Engineer: This site on a bacterial DNA alkylation repair protein mixes tryptophans and aliphatic side chains with arginines and lysines, so a binder has to cover greasy surface without stranding the charges beside it.

The target sequence is MRWLRQQISDAAVQRWARRNDLWWRRAALVATTVLNTKSHGGQGDTARTLAIATLLVADSEDMIVKALSWGLRCLAPWDPHAVELFLAQHDENLAARVKREVRNKLETGLKNPPMRT

The starting minibinder, 92 residues long, is MVKIKTREEAAKYLEKEMKRVDKKIKKLYEKSGGYFTRDEEEEYEKLEDAYAVLDFVQDLVKRSKLNEDGLEKINLQDLFEEVVEPSLEDVE

This is the structural model for those sequences.
């Protein structure tokens, strides 16, 4: 399924990910979450999600780091193996927060599981 | 279902719902004292995700007025039915 009933093209979202404007880069990642959320009609789309994530792996802006974590965590239930491979492939460039939160999601189902007692 | 005909209607609805979600987040913090159980963390993540989607849609609505990069043909009703309302289904 394309973005928002095909009103937004893949090319547009990829251009957003390359913009100097932080809002556009964040918007590209937020758009991927729609593809991976059942309530939004998403059925999981590994290829589109990881294409955008790859463009932004080295982005250090706090807002982008948070959105990248979110986008990968939305994909994780659909294709956990692909998300694990993505983390391994981009280990050197990914922010520690992204790796921690996504691994937590893969292992526990939560971004920030409660501390053990 | 919500009927949205204008960007002004969209912005007003989004502002109201974003405030409602933010209130729920604040109440969750007050109740837990910042030490979430697993159920509270799950609720917090749902509220945080809903807020982020609403914020994205609000900015999308603002930018579509400017006919920016792929947004000039956005149908507001479809955007609300496909994105906004589903994000609010889990917000009680």
């Amino acid at each position: 399924m394309r973005w928002l009933r095909q009103q937004i093209s893949d090319a547009a979202v990829q251009r957003w990910a390359r913009r100097n404007d932080l809002w556009w880069r964040r918007a590209a990642l937020v758009a991927t979450t729609v593809l991976n959320t059942k309530s939004h009609g998403g059925q999981g789309d590994t290829a589109r999600t990881l294409a955008i994530a790859t463009l932004l792996v080295a982005d250090s802006e706090d807002m982008i780091v948070k959105a990248l974590s979110w986008g990968l965590r939305c994909l994780a239930p659909w294709d956990p193996h692909a998300v694990e491979l993505f983390l391994a492939q981009h280990d050197e460039n990914l922010a520690a927060r992204v790796k921690r939160e996504v691994r937590n999601k893969l292992e526990t189902g939560l971004k920030n599981p409660p501390m053990r007692t | 279902m919500v009927k949205i005909k204008t960007r002004e209607e969209a912005a007003k609805y989004l502002e109201k719902e974003m405030k409602r979600v933010d209130k729920k987040i604040k109440k969750l913090y007050e109740k837990s004292g910042g030490y979430f159980t697993r159920d509270e963390e799950e609720e917090y993540e749902k509220l945080e995700d809903a807020y982020a989607v609403l914020d994205f849609v609000q900015d999308l609505v603002k930018r579509s007025k400017l006919n920016e990069d792929g947004l000039e043909k956005i149908n507001l009703q479809d955007l609300f039915e496909e994105v906004v309302e589903p994000s609010l289904e889990d917000v009680e």

Analyst: Every structure and binding outcome here is a computed prediction, with nothing measured. The binder meets the target through its second and third helices and the loop between them. Each candidate is compared with its parent, the best design so far.

Engineer: What does I74→L do in the binder's loop?

Analyst: Predicted affinity is far lower. I74 rests against target I8, whereas the leucine candidate cannot be placed reliably on the target. Both side chains are equally large and greasy, so the position of the branch may matter.

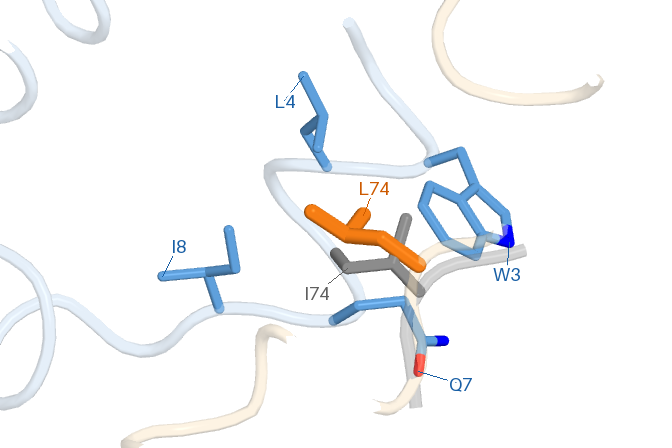
Binder I74→L, with the old side chain in gray, the new one in orange, and target W3, L4, Q7 and I8 in blue. In every panel, a dashed line is a polar contact in that particular model; the text follows the consensus of the predictions, so the two can differ.

Engineer: And D69→E, in the same loop?

Analyst: The modelled interaction gets much weaker. D69 forms salt bridges with target R15 and R19, hydrogen bonds through its backbone to target W16, and lies against target W24. Glutamate keeps the charge but leaves the binding mode uncertain, suggesting that its extra length fits poorly.

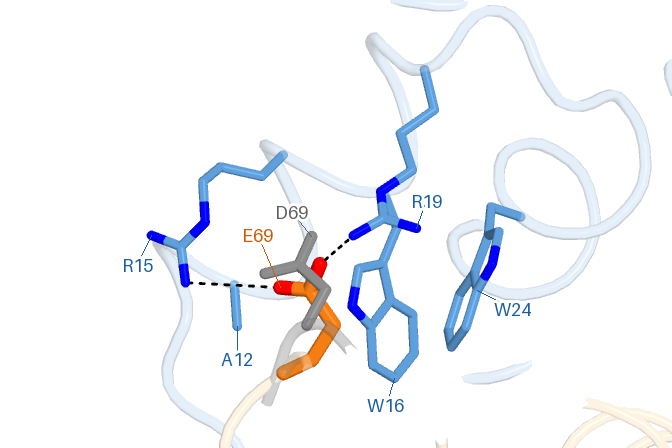
Binder D69→E near target R15, W16, R19 and W24.

Engineer: How does R38→E fare in the second helix?

Analyst: It sharply lowers predicted affinity. R38 hydrogen bonds to the backbone of target T108 and leans on target L110. No dependable complex emerges with glutamate, which is shorter and cannot donate such a bond.

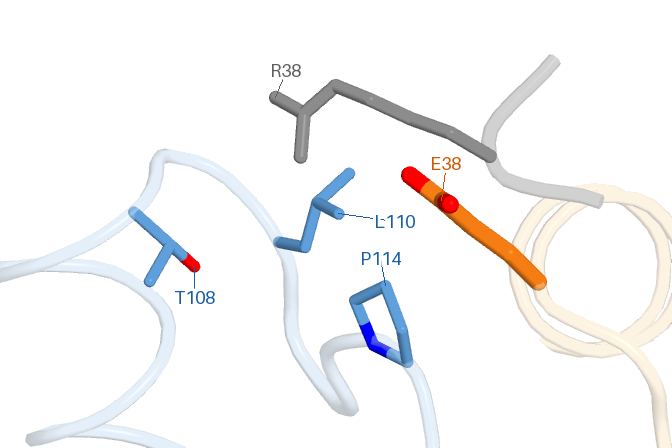
Binder R38→E with target T108, L110 and P114.

Engineer: Suppose D49→S in the second helix comes with D78→I in the third?

Analyst: Predicted affinity falls steeply, and the new contacts are uncertain. In the parent, D49 touches and hydrogen bonds to target W70, while D78 pairs with target R5 and hydrogen bonds to target Q7. Serine has less reach and isoleucine has no polar group, so either substitution could be responsible.

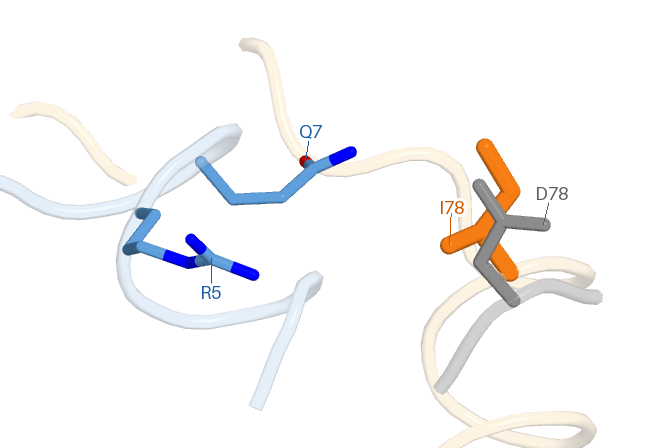
Binder D78→I beside target R5 and Q7.

Engineer: What about K73→L in the loop?

Analyst: The modelled interaction gets weaker. Lysine and leucine both only graze target Q7, so the contacts do not explain the loss.

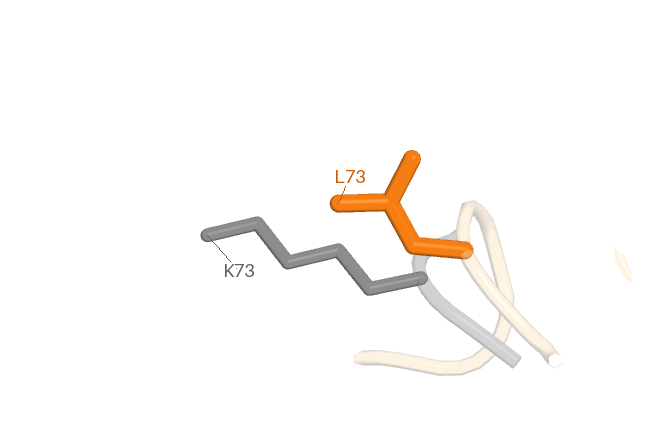
Binder K73→L, with no target residue close enough to draw.

Engineer: What if L71→I in the loop is paired with E89→P in the third helix?

Analyst: Predicted affinity is essentially unchanged, and the pair is not kept. Isoleucine covers target I8, W16 and W24 as leucine does, while proline gives up a faint contact with target S39. Elsewhere, binder E45 gains a hydrogen bond to the backbone of target N112, and binder K65 and E68 form salt bridges with target D21 and R19 respectively, with no net benefit.

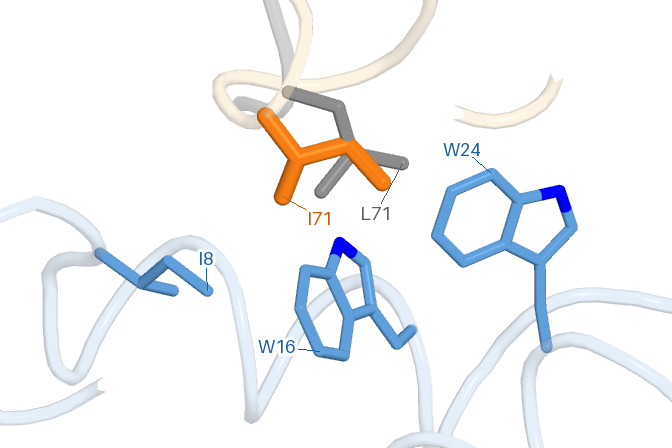
Binder L71→I among target I8, W16 and W24.

Engineer: And S87→R, in the third helix?

Analyst: This candidate has far lower predicted affinity. S87 hydrogen bonds to target H40, and with arginine the binder has no clear placement. A long cation probably cannot stand in for the small hydroxyl.

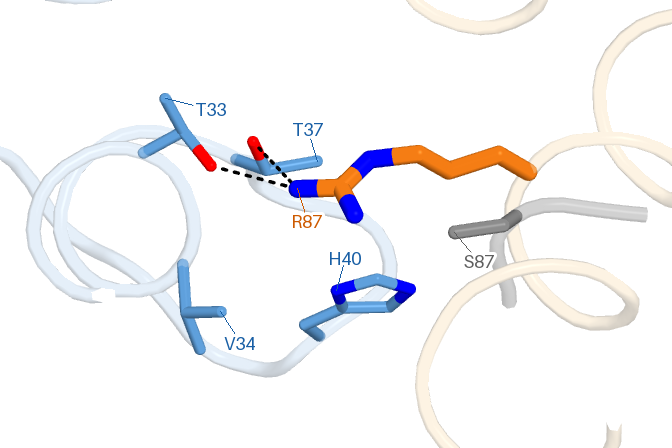
Binder S87→R near target T33, V34, T37 and H40.

Engineer: Back in the loop, what does D69→Y do?

Analyst: It makes the modelled interaction much weaker, with no trustworthy arrangement. Tyrosine lacks the charge that pairs with target R15 and R19 and, like glutamate, may be too large here.

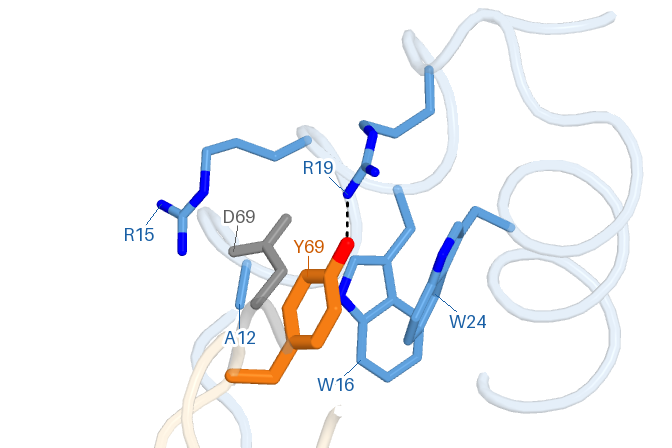
Binder D69→Y with target R15, W16, R19 and W24.

Engineer: What comes of L71→R, in that loop too?

Analyst: Predicted affinity drops a long way. Leucine nestles among target I8, W16 and W24. Where arginine would sit is unresolved, but burying a charge in that nonpolar patch is likely to be costly.

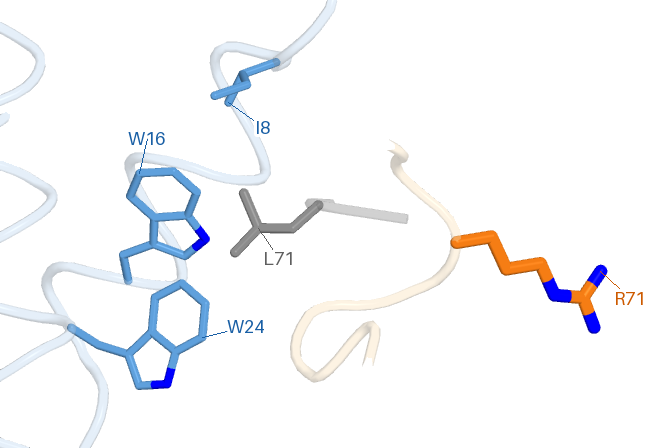
Binder L71→R laid onto the parent's pose, beside target I8, W16 and W24.

Engineer: And L71→K together with E42→I in the second helix?

Analyst: The modelled interaction is far weaker, with no settled geometry. E42 only brushes target L110, whereas lysine brings a charge to leucine's nonpolar position. The arginine result casts suspicion on lysine, but neither substitution is isolated.

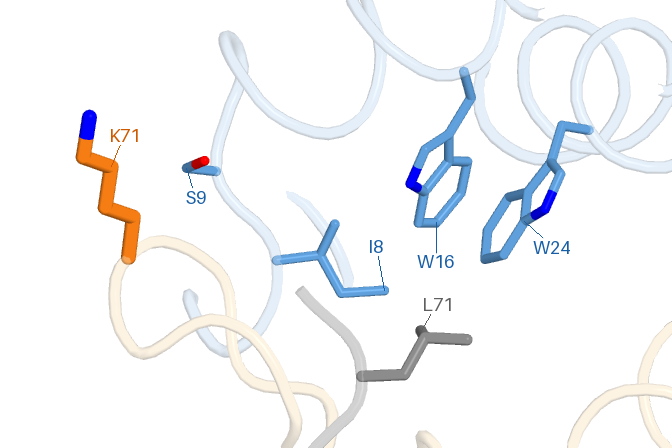
Binder L71→K laid onto the parent's pose, near target I8, S9, W16 and W24.

Engineer: How does the loop take D69→N?

Analyst: Predicted affinity is much lower, and the complex is poorly defined. Asparagine has about the size of aspartate but cannot form its salt bridges to the target arginines. Taken with glutamate and tyrosine, this suggests the position needs both a short side chain and a negative charge.

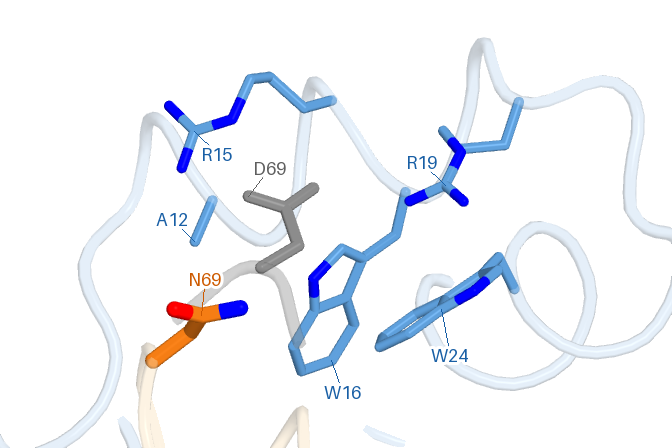
Binder D69→N laid onto the parent's pose, with target R15, W16, R19 and W24.

Engineer: What about F56→Y in the second helix?

Analyst: The modelled interaction weakens greatly. F56 lies against target A27 and V30, and the tyrosine candidate has no reliable fit. Those nonpolar side chains offer a hydroxyl no partner, which may explain the penalty.

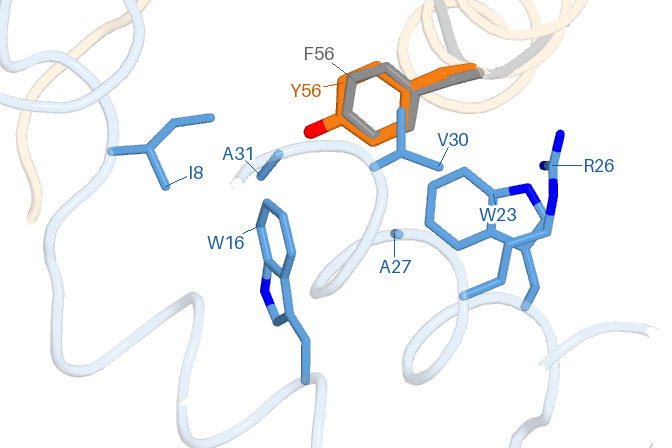
Binder F56→Y laid onto the parent's pose, with target residues including A27, V30 and A31.

Engineer: And E45→R, on the same helix?

Analyst: Predicted affinity is far lower. E45 contacts target L110 and K111 and hydrogen bonds to the latter's backbone. Arginine's contacts cannot be assigned, but it replaces an acceptor with a donor and plausibly repels that lysine.

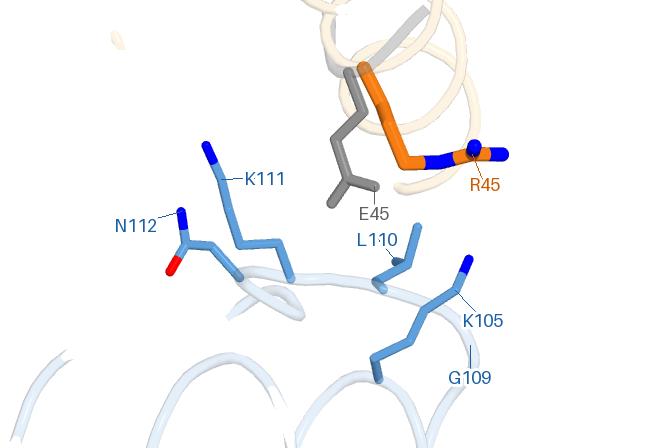
Binder E45→R laid onto the parent's pose, near target L110, K111 and N112.

Engineer: What happens with R38→S, earlier in that helix?

Analyst: The modelled interaction gets much weaker, leaving the binder's position in doubt. Serine is probably too short to reach target T108 and L110. Since glutamate also fares badly, losing arginine seems to matter beyond any charge reversal.

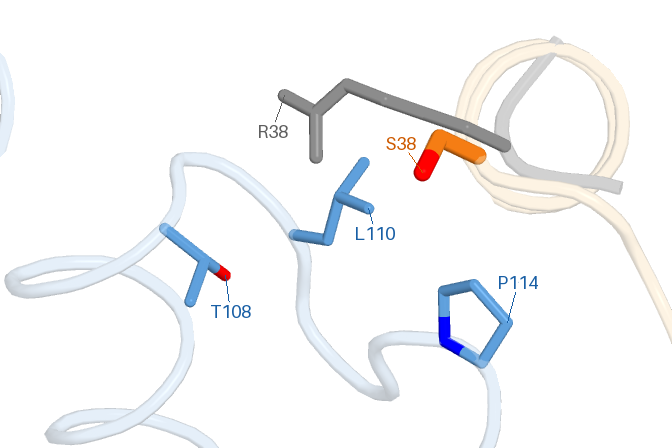
Binder R38→S beside target T108, L110 and P114.

Engineer: How about A52→N, in the middle of that helix?

Analyst: Predicted affinity is higher, and this candidate replaces the starting design as parent. Both residues sit against target W70, and the larger asparagine may fit its ring more closely. Binder E45 gains a hydrogen bond to the backbone of target N112, and binder E68 a salt bridge with target R19. Both also appear without benefit in the L71→I, E89→P candidate, so the contacts do not fully explain the gain.

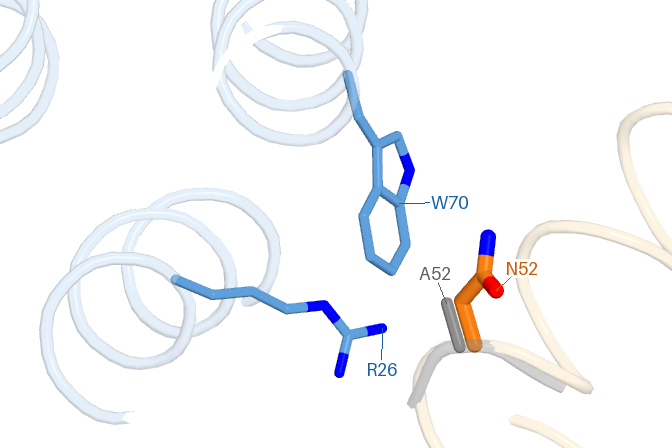
Binder A52→N with target R26 and W70.

Engineer: On that parent, what does E82→S do in the third helix?

Analyst: The modelled interaction gets stronger, so S82 is carried forward with N52. Glutamate's contact and salt bridge with target R5 give way to glancing contacts with target S39 and H40. Binder D90 gains a hydrogen bond to target S39, binder V83 trades its backbone hydrogen bond to target H40 for packing, and binder E68 loses its bridge to target R19. Perhaps the smaller residue lets the helix settle more favorably.

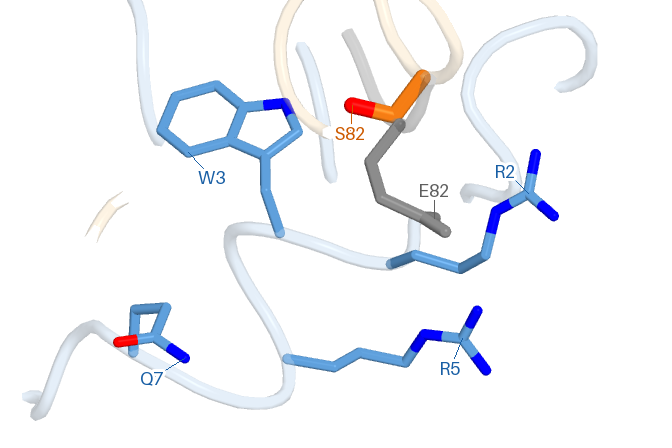
Binder E82→S near target R2, W3, R5 and Q7.

Engineer: What about E41→Q with D59→F, both in the second helix?

Analyst: Predicted affinity is far higher, and both join the parent. Q41 keeps glutamate's contacts with target L110 and N112 and adds target P114. F59 gives up aspartate's hydrogen bond to target W23 but still touches that ring and extends to target W24 and A27.

Binder E42, F56 and L60 also gain contact with target L110, A31 and W24 respectively, while binder D69 loses its bridge to target R15 and binder L71 leaves target W24. Broader nonpolar burial is a plausible cause, though neither substitution can be credited alone.

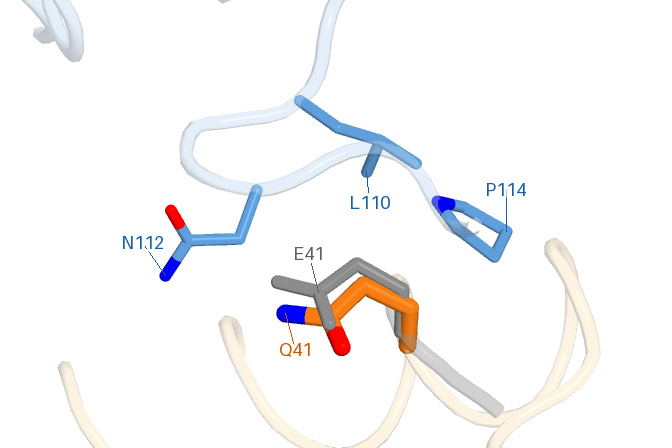
Binder E41→Q beside target L110, N112 and P114.

Engineer: And P86→N in the third helix?

Analyst: The modelled interaction gets weaker, so proline stays. Asparagine keeps proline's contact with target S39 and adds a hydrogen bond to its backbone. Binder F56 reaches target L4 and binder D78 hydrogen bonds to target Q7, but binder D55 loses its salt bridge with target R26. That loss, or the loss of proline's rigidity, may outweigh the additions.

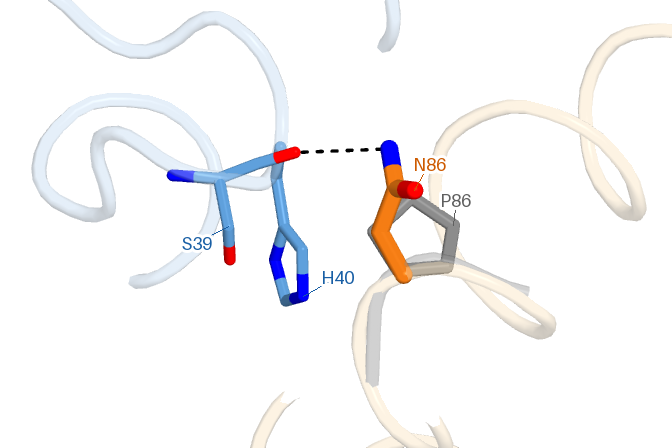
Binder P86→N with target S39 and H40.

Engineer: Which design comes out best overall?

Analyst: The one carrying E41→Q, A52→N, D59→F and E82→S. Its predicted affinity is far higher than the starting design's, and its interface is modelled with confidence.

Its sequence is MVKIKTREEAAKYLEKEMKRVDKKIKKLYEKSGGYFTRDEQEEYEKLEDAYNVLDFVQFLVKRSKLNEDGLEKINLQDLFESVVEPSLEDVE

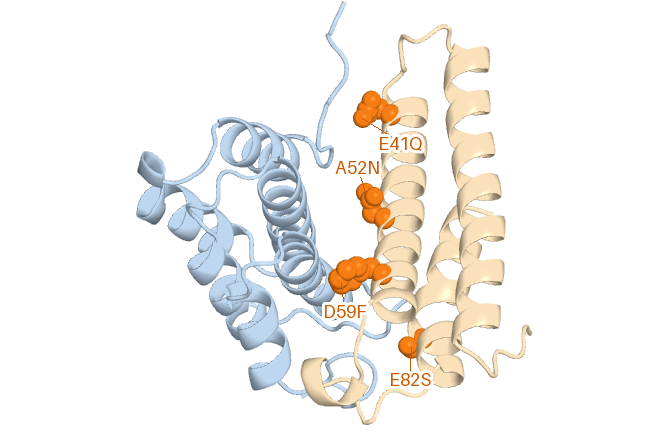
The final complex, with the target pale blue, the binder pale orange and the side chains that differ from the start as orange spheres.

Engineer: So what does this target want from a binder?

Analyst: The predictions favor a nonpolar center: binder F56 on target A27, V30 and A31, binder F59 against target W23 and W24, and aliphatic binder L71 and I74 around target I8. Around it they favor acids facing the target's cations, with binder E48, D55 and D69 meeting target K111, R26 and R19 respectively, and binder D78 and E81 meeting target R5.

They also favor hydrogen bonding side chains of suitable reach: binder R38 and E45 to the target backbone at T108, K111 and N112, binder D49 to target W70, and binder S87 to target H40. Asparagine at binder position 52 and serine at 82 each help, while Q41 and F59 are supported only as a pair.

On the binder, the predictions argue against a positive charge at 45, 71 or 87, a hydroxyl on the ring at 56, leucine at 73, asparagine at 86, and giving up R38. Even conservative substitutions at D69 and I74 are disfavored, so exact shape appears to count as much as chemical class.